# A helical minibinder on an ACT domain

The surface covered by the binder had a short helix along one side, an exposed β-strand along the other, and loops at one end. It belonged to an ACT domain-containing protein from Thermodesulfobacteriota, and the sequence used may be just one domain of that protein.

Target: MDNRFIMTAFGKDRPGITADVTKLLYENGCNLEETTMTLLADEFTVILLFSCKDEHIDDQLLMECRRLERDKGISAFVRPLAKKREPKKSGFTELVLHV

Starting minibinder, 94 residues: SAKNFFRVLLKASTRTLGELRRLLDEDDPEQVRLFKQTEGIADREAGTLQKMMDAKDENSAQFKKDANTFFNLLLEFATTAAAFMKAYEAALNN

Predicted starting complex, target first:
Amino acid sequence: MDNRFIMTAFGKDRPGITADVTKLLYENGCNLEETTMTLLADEFTVILLFSCKDEHIDDQLLMECRRLERDKGISAFVRPLAKKREPKKSGFTELVLHV
Amino acid sequence: SAKNFFRVLLKASTRTLGELRRLLDEDDPEQVRLFKQTEGIADREAGTLQKMMDAKDENSAQFKKDANTFFNLLLEFATTAAAFMKAYEAALNN
Repeated sequence: MDNRFIMTAFGKDRPGITADVTKLLYENGCNLEETTMTLLADEFTVILLFSCKDEHIDDQLLMECRRLERDKGISAFVRPLAKKREPKKSGFTELVLHV
Repeated sequence: SAKNFFRVLLKASTRTLGELRRLLDEDDPEQVRLFKQTEGIADREAGTLQKMMDAKDENSAQFKKDANTFFNLLLEFATTAAAFMKAYEAALNN
């Protein structure tokens, strides 16, 4: 049903990356599954696991990532997740553990 | 659901706050000040989320205002957390 994605976003001197990226996802009707933020070495990095309802959202996400880089200097990379039919996913929330 | 979206964001802020607390030097007044500021912002994120969790209509004007408040608080949180990290690094270099 929902297409799942992982995004990695970063930029120097950009403490607002998480707010900007997650607001973009929220406004595009996506749902967050997990997110984490790393505050090391003067870099802010955010990793987001999310899903969106619409299959054509891939093109929209790519366009939005390019706007983030152009307008805000945020490097954002989105990959679709391979859809698995394995319903038993216990313990996999640690995918985004490091803080 | 929109409520779950913000629950995930609060969880991320809470994890970050825990990491700052682990790094905190309680004898450094600048670090203590910035940590307390960061903690206070996370508390306001939690309060805003609670209002959103109690809402019955995620499309209401009030829900949208609270969502915007949450995003503004998230920006404030990240800003003060970054300031904390700069103070922490400065202390390491002295």

The binder's first helix crossed the target's helix around Thr22 and Tyr26 and followed the strand from Asn31 to Met37. Its third helix ran from the target's Tyr26 past Thr18 and Pro15 to Leu39 and Phe44. None of these binders was made or assayed, so all structures and binding effects are predictions.

## Design 1

Mutating phenylalanine 5 to tryptophan and lysine 11 to glutamate gave a poorer predicted binder than the start. The binder's Phe5 had nestled among the target's Thr22, Leu25, Tyr26 and Cys30 to Leu32, while Lys11 had formed a salt bridge with the target's Glu34. The variant could not be placed reliably. An indole may have been too large for that niche, and Glu11 might have repelled Glu34, but the two effects could not be separated.

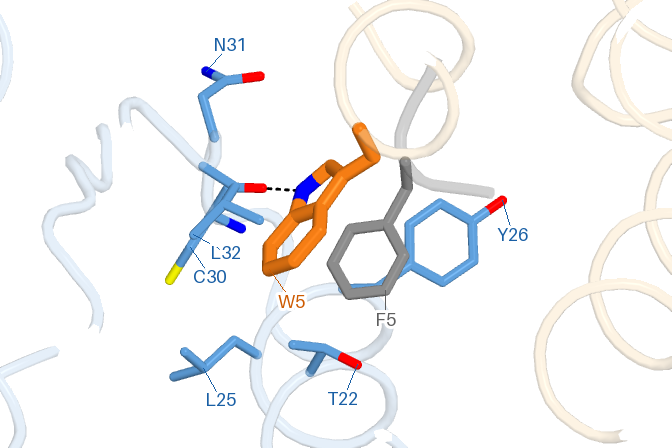
Phenylalanine 5 to tryptophan beside the target's Thr22, Leu25, Tyr26 and Leu32, with the old side chain gray, the new one orange and target residues blue. Here and below, any dashes link polar atoms that lie close in one sampled model; the text goes by what most predictions agree on, which may be fewer bonds.

## Design 2

With serine 1 to asparagine and leucine 74 to alanine, the binder was predicted to bind worse than the start, and its position became uncertain. Ser1 had only grazed the target's Asn31, whereas Leu74, on the third helix, had covered the target's Thr18 and Ala19. Losing that nonpolar cover seemed the likelier cause, though neither mutation was tried alone.

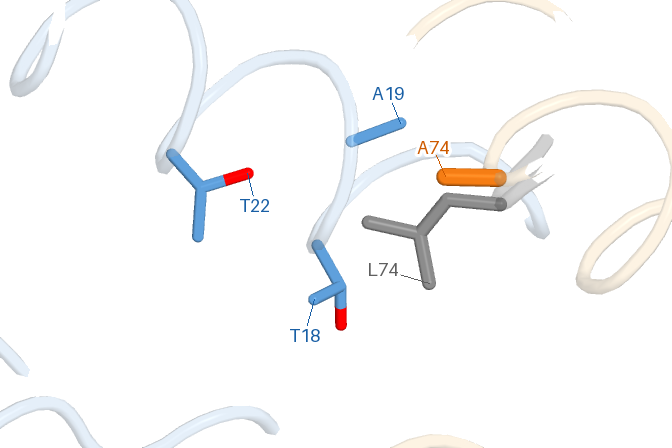
Leucine 74 to alanine, with the target's Thr18, Ala19 and Thr22.

## Design 3

Phenylalanine 5 to tryptophan, now paired with lysine 86 to asparagine, was disfavored by the calculation. Again no dependable binding mode emerged. The binder's Lys86 had made only glancing contact with the target's Asp13, so suspicion fell on the tryptophan shared with design 1, which may have crowded the junction of the target's helix and strand. The starting design remained the running best.

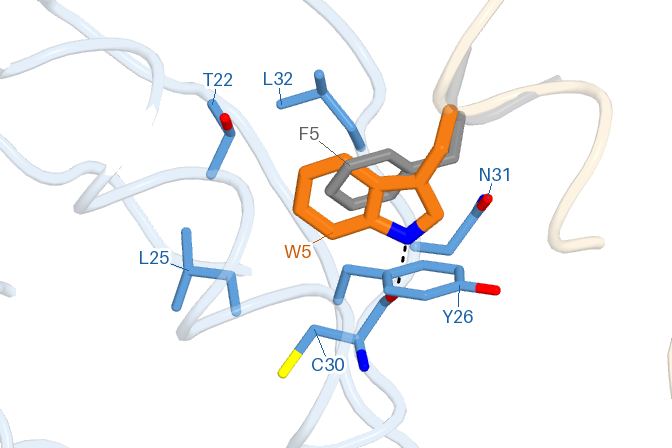
Phenylalanine 5 to tryptophan, with the target's Thr22, Leu25, Tyr26, Cys30, Asn31 and Leu32.

## Design 4

Alanine 12 to glutamate, together with alanine 78 to leucine, produced a better predicted binder. Ala12, on the first helix, had touched only the target's Thr35. Glu12 extended along Thr35, Thr36 and Met37 and hydrogen-bonded to the Met37 backbone, a natural role for a carboxylate beside an exposed strand. On the third helix, Ala78 had rested against the target's Pro15, and Leu78 reached Gly16, Thr18 and Met37 instead.

The binder's Asn68 also gained a hydrogen bond to the target's Lys23, and its Glu89 no longer sat close to the target's like-charged Asp42. Either mutation could have contributed, and both were carried forward.

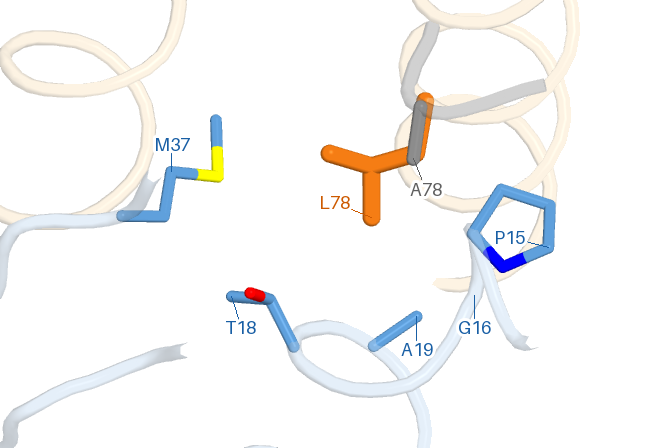
Alanine 78 to leucine, with the target's Pro15, Gly16, Thr18, Ala19 and Met37.

## Design 5

After glutamine 31 to glutamate and leucine 78 to glutamate, the design was predicted to bind far more tightly than the running best. Binder position 31, on the second helix, had no persistent contact with the target before or after. Glu78 gave up the leucine's contact with the target's Met37 but stayed against Gly16 and Thr18, adding hydrogen bonds to the backbone of Ile17, Thr18 and Ala19 and to the Thr18 side chain.

Those residues form the first turn of the target's helix, where backbone NH groups lack partners within the helix and the dipole favors a negative charge. Glu78 appeared to cap that turn, which probably explained the gain, although Glu31 came with it. Both were kept.

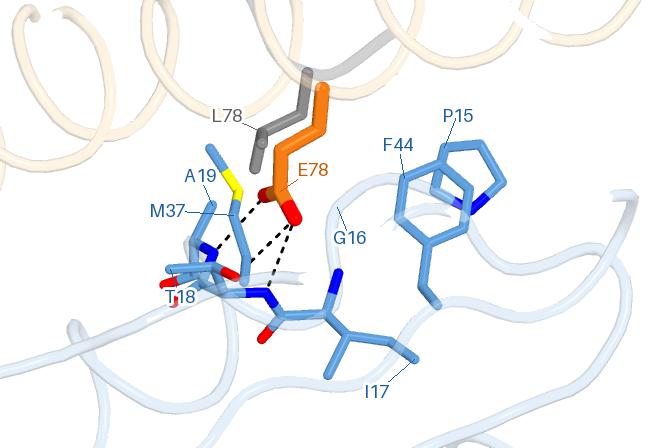
Leucine 78 to glutamate, with the target's Pro15 through Ala19, Met37 and Phe44.

## Design 6

The single mutation alanine 81 to tyrosine was favored by the calculation and became the running best. Ala81, about a turn beyond Glu78, had scarcely reached the target's Leu39. The tyrosine lay against both Leu39 and Phe44 and hydrogen-bonded to the Leu39 backbone, apparently filling unused space.

The binder's Ala82 lost its contact with the target's Phe44, but Glu12 gained a hydrogen bond to Thr36, and Glu78 added contact with Pro15 and a hydrogen bond to the Gly16 backbone. The ring may therefore have helped seat the polar residues too.

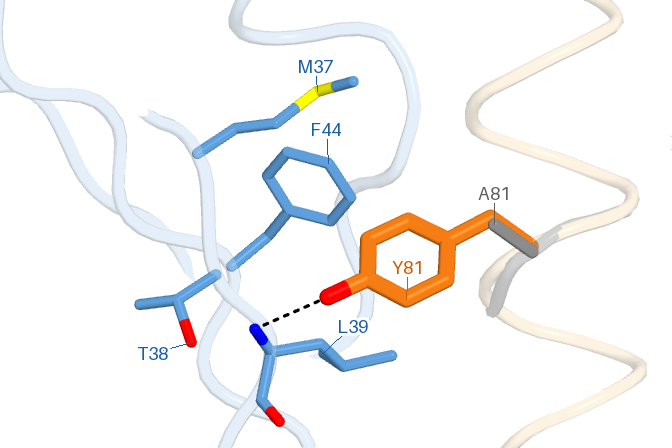
Alanine 81 to tyrosine, with the target's Met37, Thr38, Leu39 and Phe44.

## Design 7

Glutamate 78 to phenylalanine with alanine 82 to lysine made a much poorer predicted binder, for which no trustworthy placement was found. A phenyl ring could accept none of the hydrogen bonds that Glu78 had taken from the start of the target's helix. Ala82 had only skimmed the target's Pro15 and Leu39, and a lysine there may have added crowding.

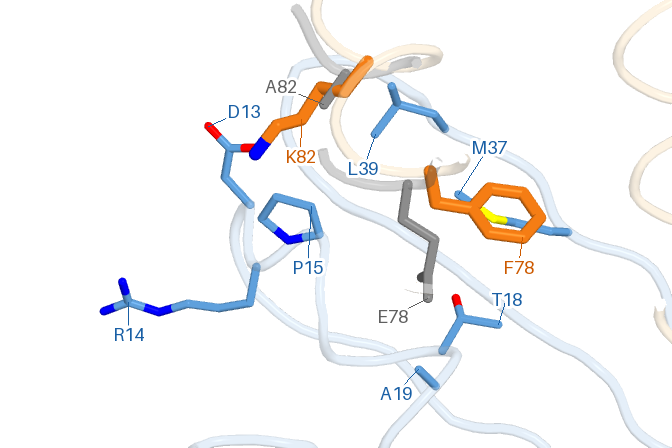
Glutamate 78 to phenylalanine and alanine 82 to lysine, with target residues including Asp13, Pro15, Thr18, Ala19 and Leu39.

## Design 8

The calculation strongly disfavored leucine 9 to phenylalanine combined with phenylalanine 71 to leucine. Leu9 had sat against the target's Thr22 and Leu32, and Phe71 against Thr22, Lys23 and Tyr26. The variant bound differently in the model, with Phe9 on the target's Ile47 and Leu71 on Phe10 and Glu43. Exchanging aromatic and aliphatic shapes presumably spoiled the fit around Thr22, even though both positions stayed hydrophobic.

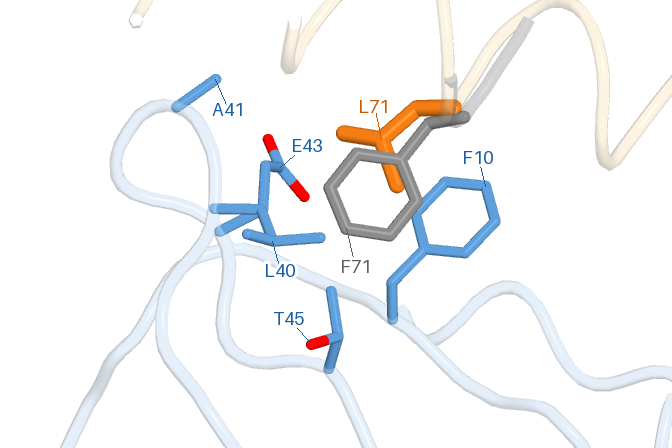
Phenylalanine 71 to leucine, with the old binder laid onto the new pose near the target's Phe10, Leu40, Ala41, Glu43 and Thr45.

## Design 9

Changing tyrosine 81 to valine left the design predicted to bind more weakly. Valine still touched the target's Phe44 but lost both the packing and the hydrogen bond at Leu39. The contacts that Glu12 and Glu78 had gained in design 6 also disappeared, suggesting that a short hydrophobic side chain could not stand in for the ring.

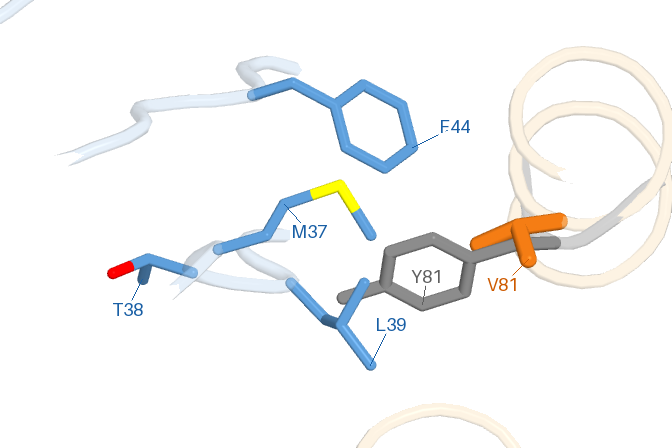
Tyrosine 81 to valine, with the target's Met37, Thr38, Leu39 and Phe44.

## Design 10

A design carrying phenylalanine 5 to alanine and serine 13 to tyrosine was predicted to bind much worse, and its docking was unresolved. Alanine would have left the niche by the target's Leu25, Tyr26 and Leu32 largely empty. Ser13 had just brushed the target's Met37, where a tyrosine may have lacked room. Taken with designs 1 and 3, this hinted that phenylalanine was about the size the niche accepted, although position 5 was never mutated alone.

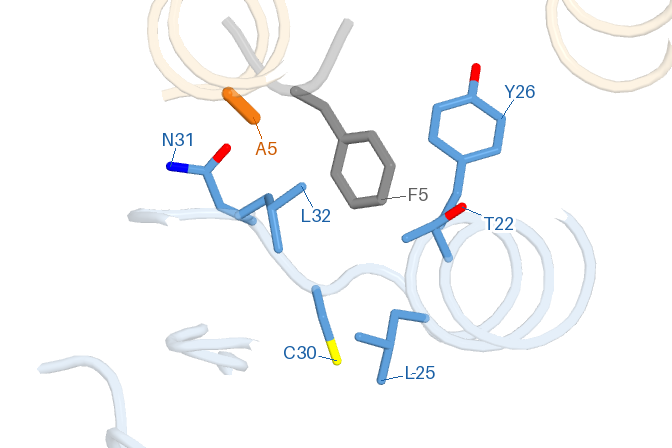
Phenylalanine 5 to alanine, with the variant laid onto the earlier pose beside the target's Thr22, Leu25, Tyr26 and Leu32.

## Design 11

Tyrosine 81 to tryptophan left predicted binding about the same, and the tyrosine was retained. The indole made no hydrogen bond to the target's Leu39 backbone but spread over Met37 and Thr38 as well as Leu39 and Phe44. Meanwhile the binder's Thr16 lost contact with Met37, and Glu78 lost its hydrogen bond to the Thr18 side chain. Broader packing seemed to offset these losses, so the tyrosine's hydrogen bond was probably not essential.

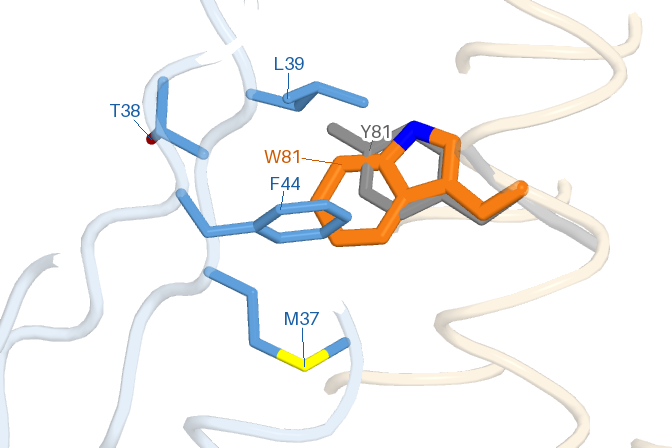
Tyrosine 81 to tryptophan, with the target's Met37, Thr38, Leu39 and Phe44.

## Design 12

Glutamate 12 to methionine plus tyrosine 81 to serine was a poorer predicted binder. Met12 lay against the target's Thr18, Thr35 and Thr36 without the glutamate's hydrogen bonds, and Ser81 hardly reached Leu39. The binder's Arg15 lost a hydrogen bond to the Met37 backbone, and Glu78 lost contact with Pro15 and Phe44. New hydrogen bonds from the binder's Ser1, Asn4 and Phe5 to the target's Asn31 evidently did not compensate.

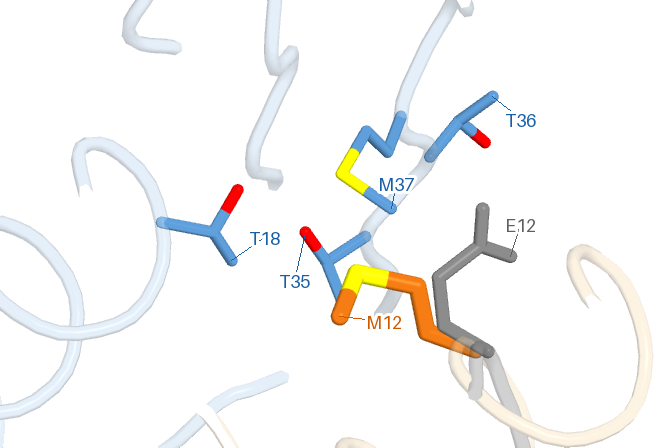
Glutamate 12 to methionine, with the target's Thr18, Thr35, Thr36 and Met37.

## Design 13

Pairing glutamate 12 to alanine with tyrosine 81 to serine also gave a design predicted to bind more weakly. Ala12 made only marginal contact with the target's Thr35 and Met37, and Ser81 held no lasting contact. The binder's Arg15, Thr16 and Phe77 all let go of Met37, while Arg15 found the Thr35 backbone, Thr16 found Leu39, and Ala82 regained Phe44. Because both this design and the previous one removed Tyr81, neither established the separate worth of Glu12.

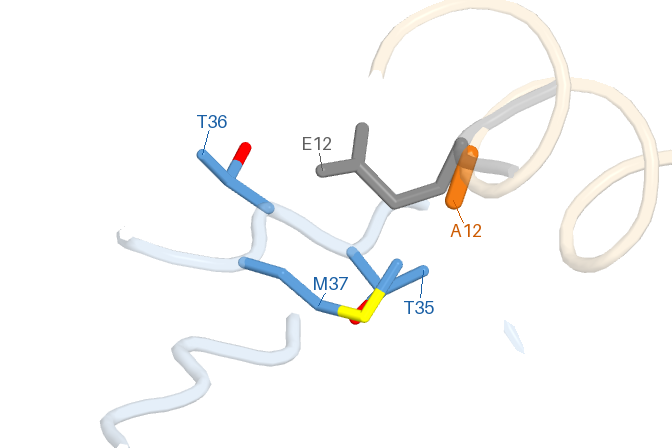
Glutamate 12 to alanine, with the target's Thr35, Thr36 and Met37.

## Design 14

Valine 8 to isoleucine and glutamate 78 to phenylalanine were together heavily disfavored by the calculation, which could not settle on a complex. Val8 had lain along the target's Leu32, Glu33 and Glu34, and isoleucine added only one carbon. With Phe78 common to this design and design 7, loss of the helix cap was the more plausible explanation.

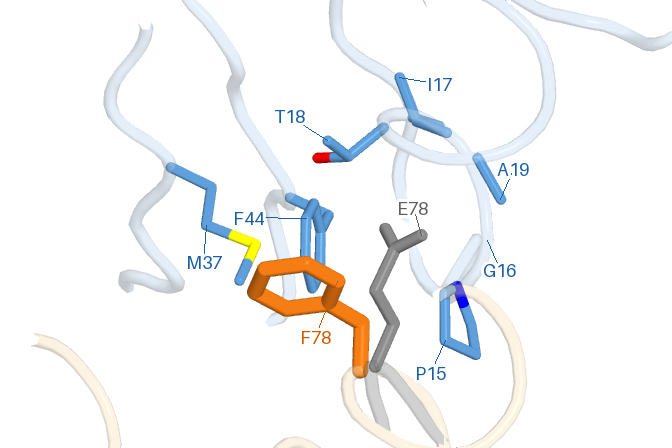
Glutamate 78 to phenylalanine, with the variant laid onto the earlier pose beside the target's Pro15 through Ala19, Met37 and Phe44.

## Design 15

With phenylalanine 6 to methionine and tyrosine 81 to arginine, the binder was predicted to bind far more weakly. Met6 preserved the contact with the target's Tyr26, but Arg81 lay on Met37, leaving Leu39 and Phe44. The binder's Asn4 and Glu12 lost hydrogen bonds to the target's strand and Thp16's neighborhood loosened as it lost Met37, despite new contacts of Ala2 with Tyr26 and Glu78 with Met37. A flexible, charged side chain probably suited the nonpolar patch poorly, though losing the ring at position 6 may also have mattered.

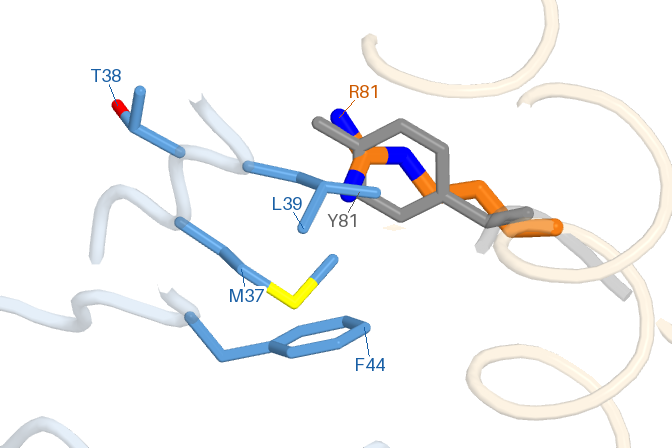
Tyrosine 81 to arginine, with the target's Met37, Thr38, Leu39 and Phe44.

## Design 16

Methionine 85 to leucine with lysine 86 to threonine was predicted to bind worse. Leu85 touched the target's Leu39 as methionine had, and Thr86 gave up only the lysine's faint contacts with the target's Asp13 and Asp42. Losing a positive charge near those aspartates may have mattered, but the contacts offered no clear explanation.

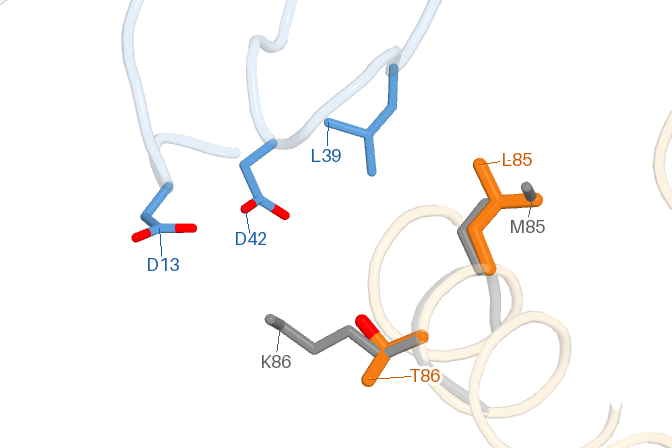
Methionine 85 to leucine and lysine 86 to threonine, with the target's Asp13, Leu39 and Asp42.

## The best design and what the target favors

Design 6 was the best overall, carrying Glu12, Glu31, Glu78 and Tyr81. It was a far better predicted binder than the start, and its interface was modelled with confidence.

Final sequence: SAKNFFRVLLKESTRTLGELRRLLDEDDPEEVRLFKQTEGIADREAGTLQKMMDAKDENSAQFKKDANTFFNLLLEFETTYAAFMKAYEAALNN

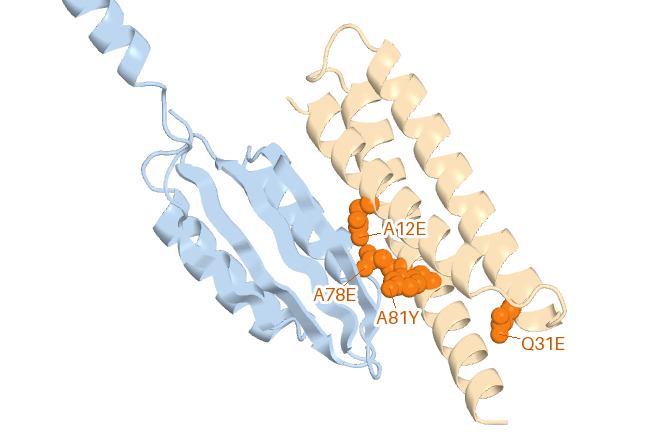
The whole final complex, with the target pale blue, the binder pale orange and the side chains that differ from the start as orange spheres.

The predictions favored a closely fitted hydrophobic core with polar groups aimed at exposed target backbone. The best design held the target's helix and adjoining strand with Phe5, Leu9, Phe71 and Leu74, supported by Phe6 and Val8. It placed a glutamate at binder position 78 against the first turn of the target's helix, and a large aromatic at 81, where tyrosine and tryptophan served about equally, over the target's Leu39 and Phe44. Glu12, hydrogen-bonded to the target's strand at Thr36 and Met37, belonged to the same favored arrangement, though its contribution was never isolated.

The calculations argued against a small side chain at binder position 81. Less directly, because these mutations came in pairs, they also argued against arginine at 81, phenylalanine at 78, enlarging or shrinking Phe5, trimming Leu74, and exchanging the shapes at 9 and 71.